The target is TusB, a sulfurtransferase complex subunit from Methanothermobacter.

Target sequence: MGSVGFLVTKSPSELSFKTFLDLLDIWCEEYLKVYLISNGIYAAMEGNRYSHTIREISRTGNVFARKEDLMARGITREMLIDGVEVLEGLDRVVVDIMENLDMVFTF

Starting sequence of the 82-residue minibinder: QNLFYKYKNGDGAIFRGPSDAPVSQEKLRSLEEQFAIAFRRAKSSDKKAKKEGAKAFKELLEKHGPNYSVATVLVKVLVLNQ

Computed backbone of the complex, before any changes:
Amino acid sequence: MGSVGFLVTKSPSELSFKTFLDLLDIWCEEYLKVYLISNGIYAAMEGNRYSHTIREISRTGNVFARKEDLMARGITREMLIDGVEVLEGLDRVVVDIMENLDMVFTF
Amino acid sequence: QNLFYKYKNGDGAIFRGPSDAPVSQEKLRSLEEQFAIAFRRAKSSDKKAKKEGAKAFKELLEKHGPNYSVATVLVKVLVLNQ
């Protein structure tokens, strides 16, 4: 079994987000990566409905939010959950999908 | 070489090294049921059932998941069992 990643484009308010969290919980004791892009970056904001869950995952440095999507929406670093890493561009995501992750679920 | 499959509504999965071997409709229906049962158990509030469901789900995925037809069934299960 290799490593698993999650590429999340939908916000916490969308139906698919609950499914993402349920699937994420299956790997809760394993190494995994969560990439929040587009509207998914709203899950990285302090105070969202699921911020407790996201904070727990981010303590191991496994949650990333795309800088360009944050900037487009006027979201600053101070508004983010502690431990969420800000990524510039998508290069790291592409490399991980192609080379390091065996499986990536998208939402 | 990775597989990208996108189910309706933008949900999907990407697998490393997938097979395009055909899978019978009978087998696909069986796998759909097995994935659904495991997924529902993994969402249980009972700690033992949750662990067993998660283990079963991961074993099914490891054995059968890297296949184009099976990936379609998996995504359907995830969408329909919210």
């Amino acid at each position: 079994m290799g490593s698993v990643g999650f590429l999340v484009t939908k916000s916490p308010s969308e139906l698919s987000f609950k499914t993402f969290l349920d699937l994420l919980d299956i790997w809760c004791e394993e190494y995994l990566k969560v990439y929040l892009i587009s509207n998914g970056i709203y899950a990285a904001m302090e105070g969202n409905r699921y911020s407790h869950t996201i904070r727990e995952i981010s303590r191991t440095g496994n949650v990333f939010a795309r800088k360009e999507d944050l900037m487009a929406r006027g979201i600053t670093r101070e508004m983010l959950i502690d431990g969420v890493e800000v990524l510039e561009g998508l290069d790291r995501v592409v490399v991980d999908i192609m080379e390091n992750l065996d499986m990536v679920f998208t939402f | 070489q990775n597989l990208f499959y996108k189910y309706k509504n933008g949900d999907g999965a990407i697998f490393r090294g997938p097979s395009d071997a055909p899978v019978s409709q009978e087998k696909l229906r069986s796998l759909e049921e097995q994935f659904a049962i495991a997924f529902r158990r993994a969402k249980s509030s009972d700690k033992k059932a949750k662990k067993e469901g998660a283990k079963a789900f991961k074993e099914l995925l490891e054995k059968h998941g890297p296949n184009y037809s099976v990936a379609t069934v998996l995504v359907k299960v995830l969408v329909l069992n919210q």

The site on the target combines a strand, M103 to F107, with a helical face that includes T19, D22, L23, I26 and W27, and a second helical patch around I97 and M98. All structures and outcomes here are computed, so each verdict reflects a predicted interface and not a measured affinity.

Each step makes one or more substitutions in the current lead, the best binder so far, and is compared with it.

## Step 1: K58W

What does K58W do in the binder's second helix?

Prediction: It is computed to be strongly unfavorable. Lysine lies against target I26 and W27 and forms a salt bridge with target E30. Tryptophan cannot supply that charge, which may matter, but the variant cannot be placed reliably on the target.

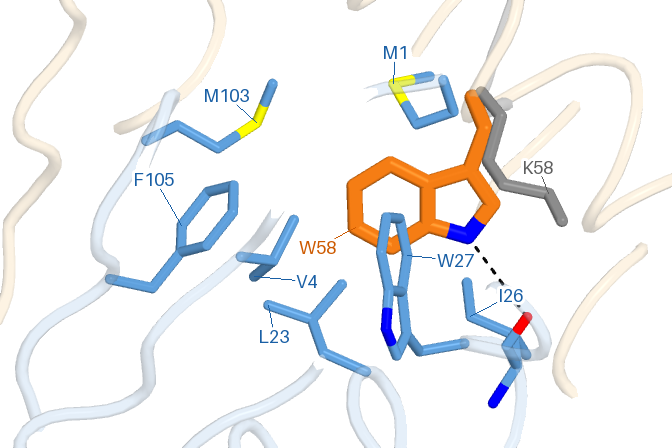
K58W near target I26 and W27, with the old side chain gray, the new one orange and target residues blue. Each close-up shows one of several predicted models, with close polar atoms joined by dashes; only those that persist from model to model count as bonds in the text.

## Step 2: N2S

How does N2S fare in the binder's opening loop?

Prediction: The computed effect is neutral. Asparagine hydrogen-bonds to the backbone of target I97 and contacts target M98, while serine only grazes the latter, so these contacts seem dispensable. The starting design remains the current lead.

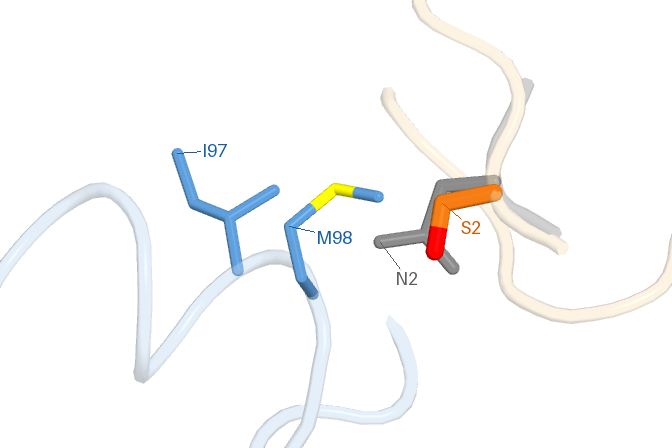
N2S beside target I97 and M98.

## Step 3: E62K

What follows when E62K reverses a charge in the second helix?

Prediction: The reversal is computed to be favorable and enters the current lead. Both side chains rest against target M1, and elsewhere binder N2 and R16 each give up a contact, so the contacts leave the gain unexplained.

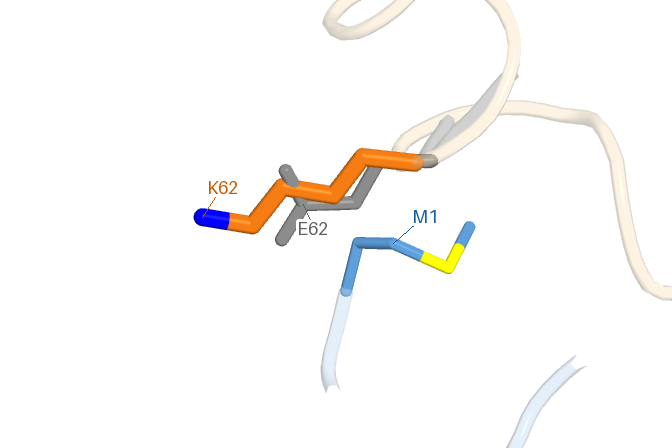
E62K next to target M1.

## Step 4: I14V and K50R

How do the conservative substitutions I14V and K50R perform together?

Prediction: The pair is computed to be strongly unfavorable. In the binder's second strand, valine keeps the backbone hydrogen bond to target V104 but loses isoleucine's packing against target I97 and T106. In the second helix, arginine drops lysine's salt bridge to target D25. Either loss could be responsible.

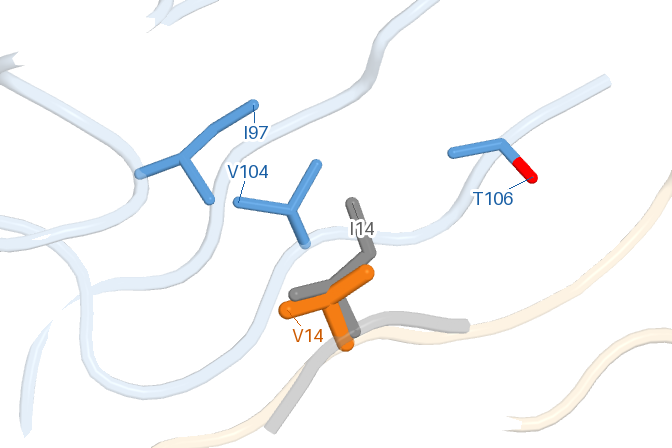
I14V with target I97, V104 and T106.

## Step 5: A13D

What happens when A13D puts an acid in the second strand?

Prediction: The result is computed to be strongly unfavorable. Alanine lightly brushes the target strand from M103 to T106, and the aspartate variant yields no dependable bound model. A charge is probably costly to bury beside these largely nonpolar residues.

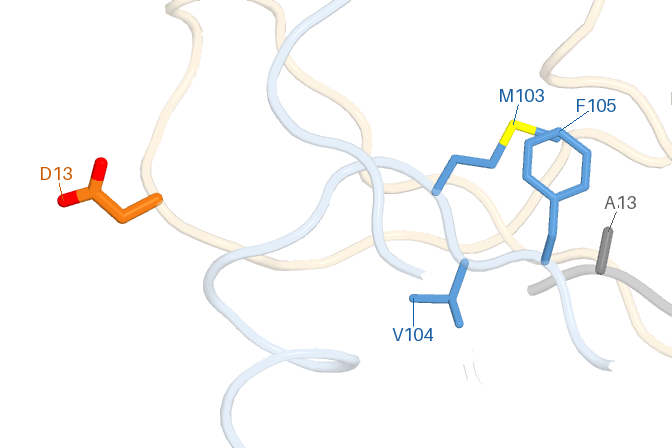
A13D, overlaid on the earlier design's pose, with target M103, V104 and F105.

## Step 6: A13V

What about A13V at the same position?

Prediction: Valine is computed to be favorable and is carried forward. It nestles against target M103 and F105, which alanine hardly reaches, suggesting that a larger nonpolar group fills spare room. Elsewhere, binder L3 gains contact with target I97 and M98, while binder L74 loosens from target F105.

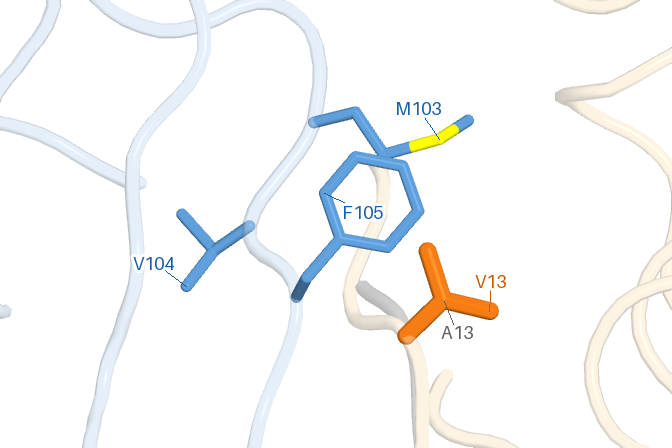
A13V with target M103, V104 and F105.

## Step 7: L74V

Does L74V in the third helix make a difference?

Prediction: Essentially no change is computed, and the current lead keeps leucine. Both side chains only skim target F105, which fits their similar standing.

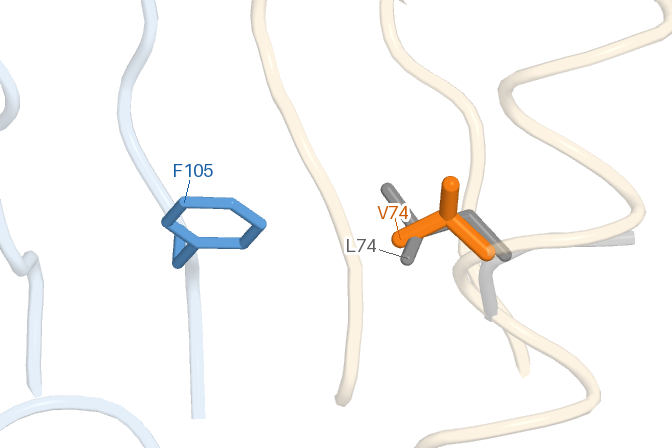
L74V near target F105.

## Step 8: D11I

What comes of D11I, which removes a charge from the second strand?

Prediction: This substitution is computed to be favorable and joins the current lead. Aspartate forms a salt bridge with target K10 and a hydrogen bond with target S16. Isoleucine gives up both, keeps contact with target F107 and adds target T19. Nonpolar packing seems to outweigh the polar links here.

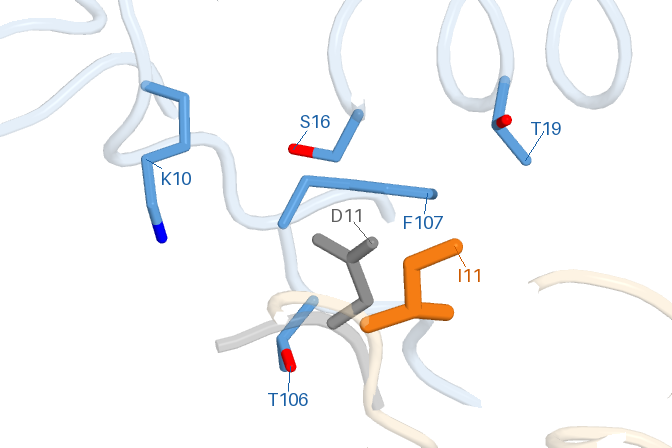
D11I among target K10, S16, T19 and F107.

## Step 9: I11E

And if I11E places a longer acid there?

Prediction: Glutamate is computed to be strongly unfavorable. It recovers the hydrogen bond to target S16 and still meets target F107, but loses target T19. Both acids trail isoleucine, supporting a nonpolar preference.

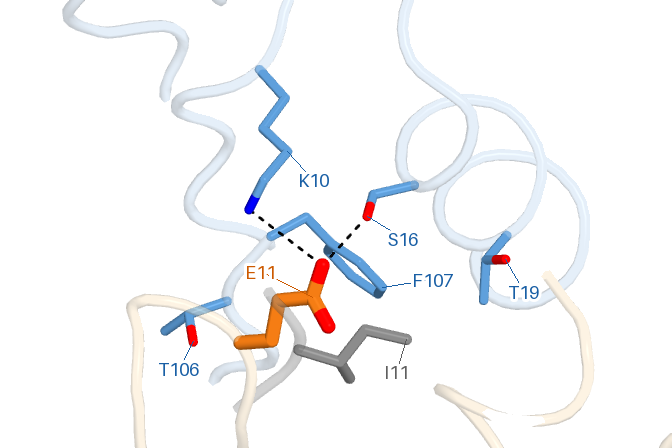
I11E among target S16, T19 and F107.

## Step 10: Q1Y

What does Q1Y do at the binder's amino terminus?

Prediction: It is computed to be neutral and is not kept. Glutamine and tyrosine alike make only glancing contact with target M98, so the ring apparently finds little to engage.

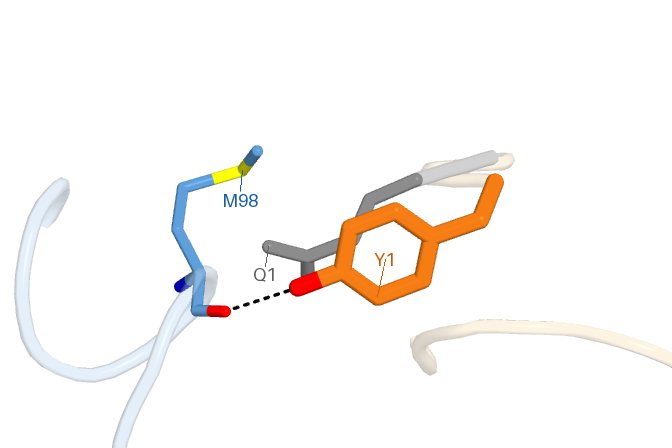
Q1Y beside target M98.

## Step 11: F15V and L74V

How does the design respond to F15V combined with L74V?

Prediction: Together they are computed to be favorable, and both enter the current lead. Binder V15, in the second strand, retains phenylalanine's contact with target M103, and binder V74 now settles against target F105. Binder Y5 gains a hydrogen bond to target T106, and binder R16 regains backbone pairing with target D102. L74V alone is neutral in an earlier lead, but F15V is never tested alone, so the gain may depend on both.

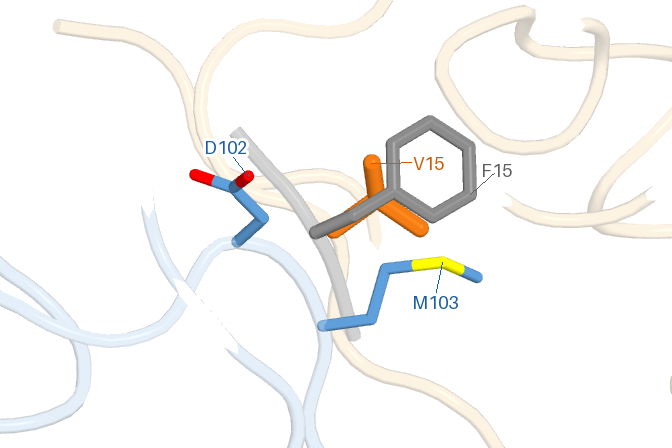
F15V with target D102 and M103.

## Step 12: V74W

What is the effect of a large ring in the third helix, through V74W?

Prediction: The computed effect is strongly unfavorable. Tryptophan contacts target T106 instead of target F105, and binder V13 and V15 both lose their packing with target M103. Its bulk probably disturbs the fit along the strand.

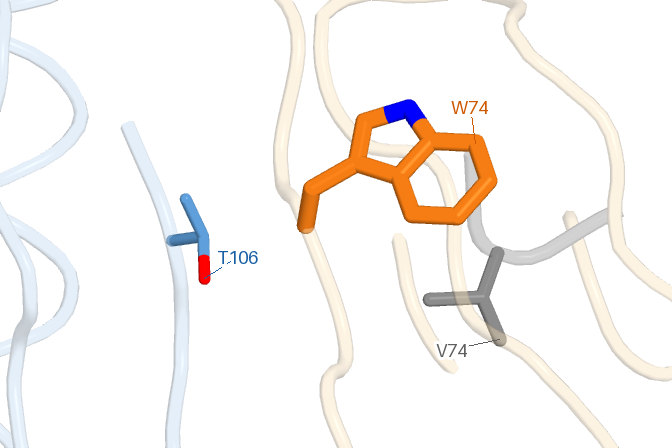
V74W near target T106, with the old binder overlaid on the new pose.

## Step 13: R16Y and F57L

Where does pairing R16Y with F57L leave the design?

Prediction: The combination is computed to be unfavorable. Tyrosine, in the second strand, lies against target I97 and M98 but lacks arginine's salt bridge to target D102 and its hydrogen bonds to the target backbone. Leucine, in the second helix, keeps target I26 but loses target L23 and W27. The two effects cannot be separated.

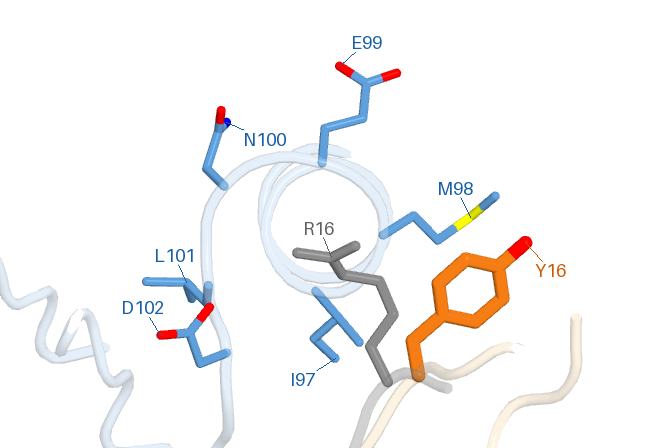
R16Y beside target I97 through D102.

## Step 14: F39R and L61K

What if F39R and L61K add positive charges to the first and second helices?

Prediction: This pair is computed to be strongly unfavorable. Phenylalanine covers target D22, L23 and I26, and leucine covers target W27, M103 and F105. The variant sits differently, with salt bridges from arginine to target D25 and from lysine to target E30. These apparently cannot make up for the lost nonpolar packing.

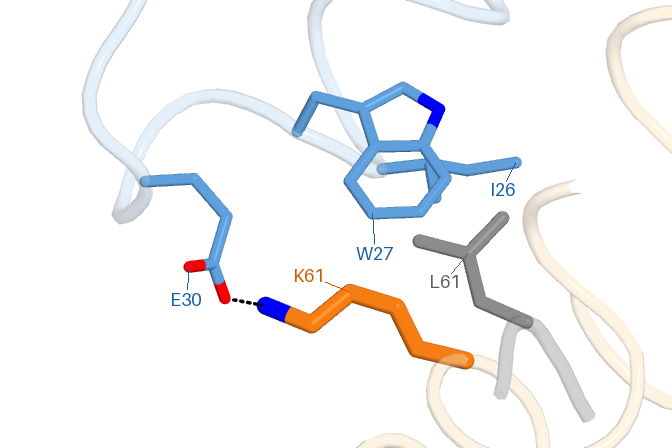
L61K near target I26, W27 and E30, with the old binder overlaid on the new pose.

## Step 15: L61D

How does a negative charge fare in the single substitution L61D?

Prediction: Aspartate is computed to be unfavorable. It still touches target W27 and M103 but no longer reaches target F105. A short, charged side chain seems poorly matched to this hydrophobic patch.

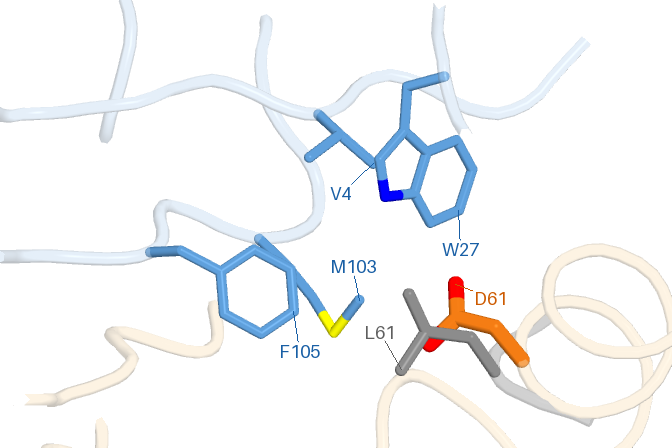
L61D among target W27, M103 and F105.

## Step 16: R16Q and Q82H

What results from R16Q together with Q82H at the binder's carboxyl terminus?

Prediction: The outcome is computed to be unfavorable. Binder Q16 preserves backbone pairing with target D102 but cannot form the salt bridge. Binder H82 only brushes target L15 and T19, where glutamine makes closer contact. Either substitution may contribute.

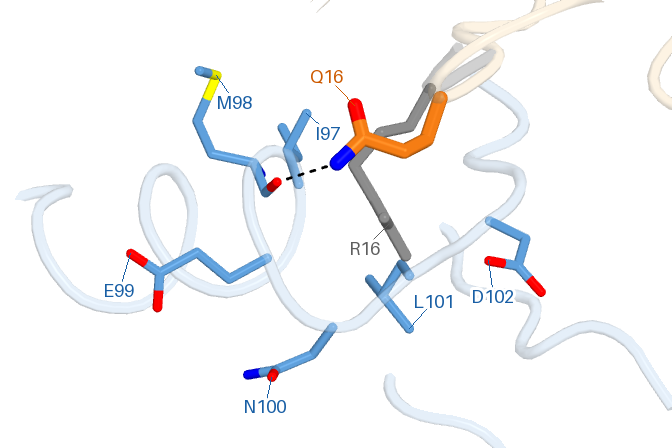
R16Q beside target I97 through D102.

## Step 17: Y5S

What does Y5S do in the binder's first strand?

Prediction: Serine is computed to be strongly unfavorable. Tyrosine hydrogen-bonds to target T106, whereas the variant's placement is too uncertain to assign contacts. Serine may be too short for that bond, or the ring may support the binder's own fold.

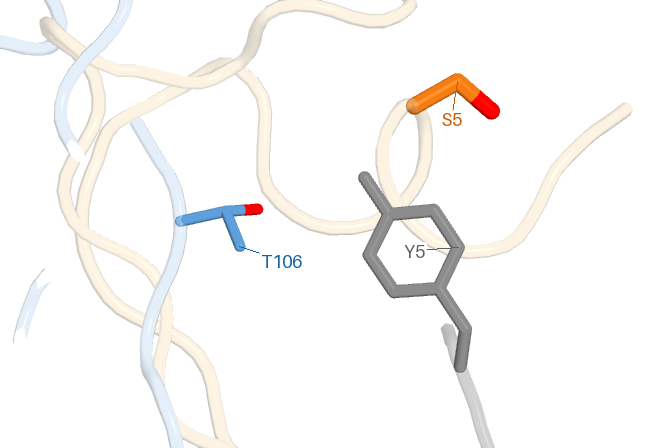
Y5S, overlaid on the earlier design's pose, near target T106.

## Step 18: F57M

What changes when F57M trades a ring for a flexible chain?

Prediction: The trade is computed to be unfavorable. Phenylalanine spans target L23, I26 and W27, while methionine, like leucine earlier, holds only target I26. The broad aromatic face seems better suited to this helical surface.

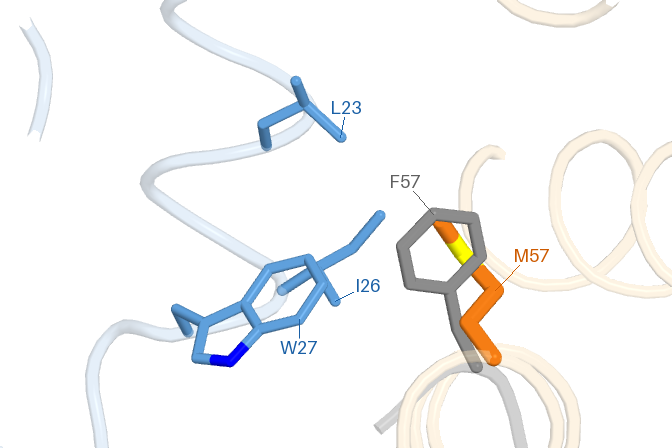
F57M with target L23, I26 and W27.

## What the predictions favor

The overall best design comes from step 11 and carries D11I, A13V, F15V, E62K and L74V. It is computed to be far more favorable than the start, with a confidently modelled interface.

Final sequence: QNLFYKYKNGIGVIVRGPSDAPVSQEKLRSLEEQFAIAFRRAKSSDKKAKKEGAKAFKELLKKHGPNYSVATVVVKVLVLNQ

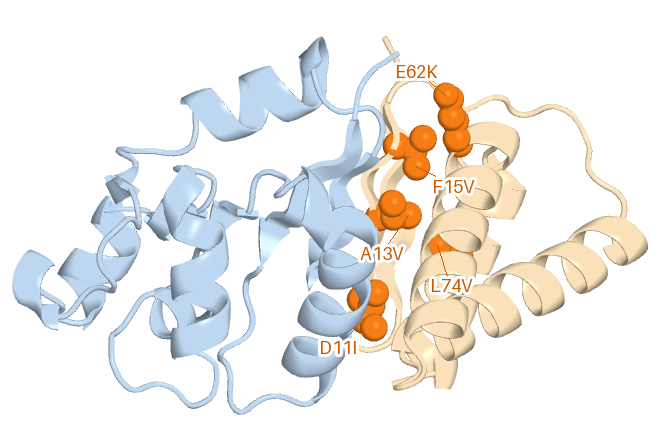
The final complex, with the target pale blue, the binder pale orange and side chains that differ from the start as orange spheres.

The predictions favor a binder strand that pairs with the target's, through backbone hydrogen bonds from binder G12 and I14 to target T106 and V104. Branched nonpolar side chains suit this strand: binder I11 against target T19 and F107, and binder V13 against target M103 and F105. The best design also has binder I14, V15 and R16, the last reaching target D102, though the evidence for these comes from paired substitutions. Nearby, tyrosine is preferred to serine at binder position 5.

On the binder's helices, the predictions favor aromatic F57, nonpolar L61 and compact V74, with lysine at positions 58 and 62. Binder F39 and K50 also appear worth keeping, again on paired evidence. The changes to avoid are acids at binder positions 11, 13 and 61, tryptophan at 58 or 74, and new salt bridges bought at the expense of nonpolar packing around target L23, M103 and F105.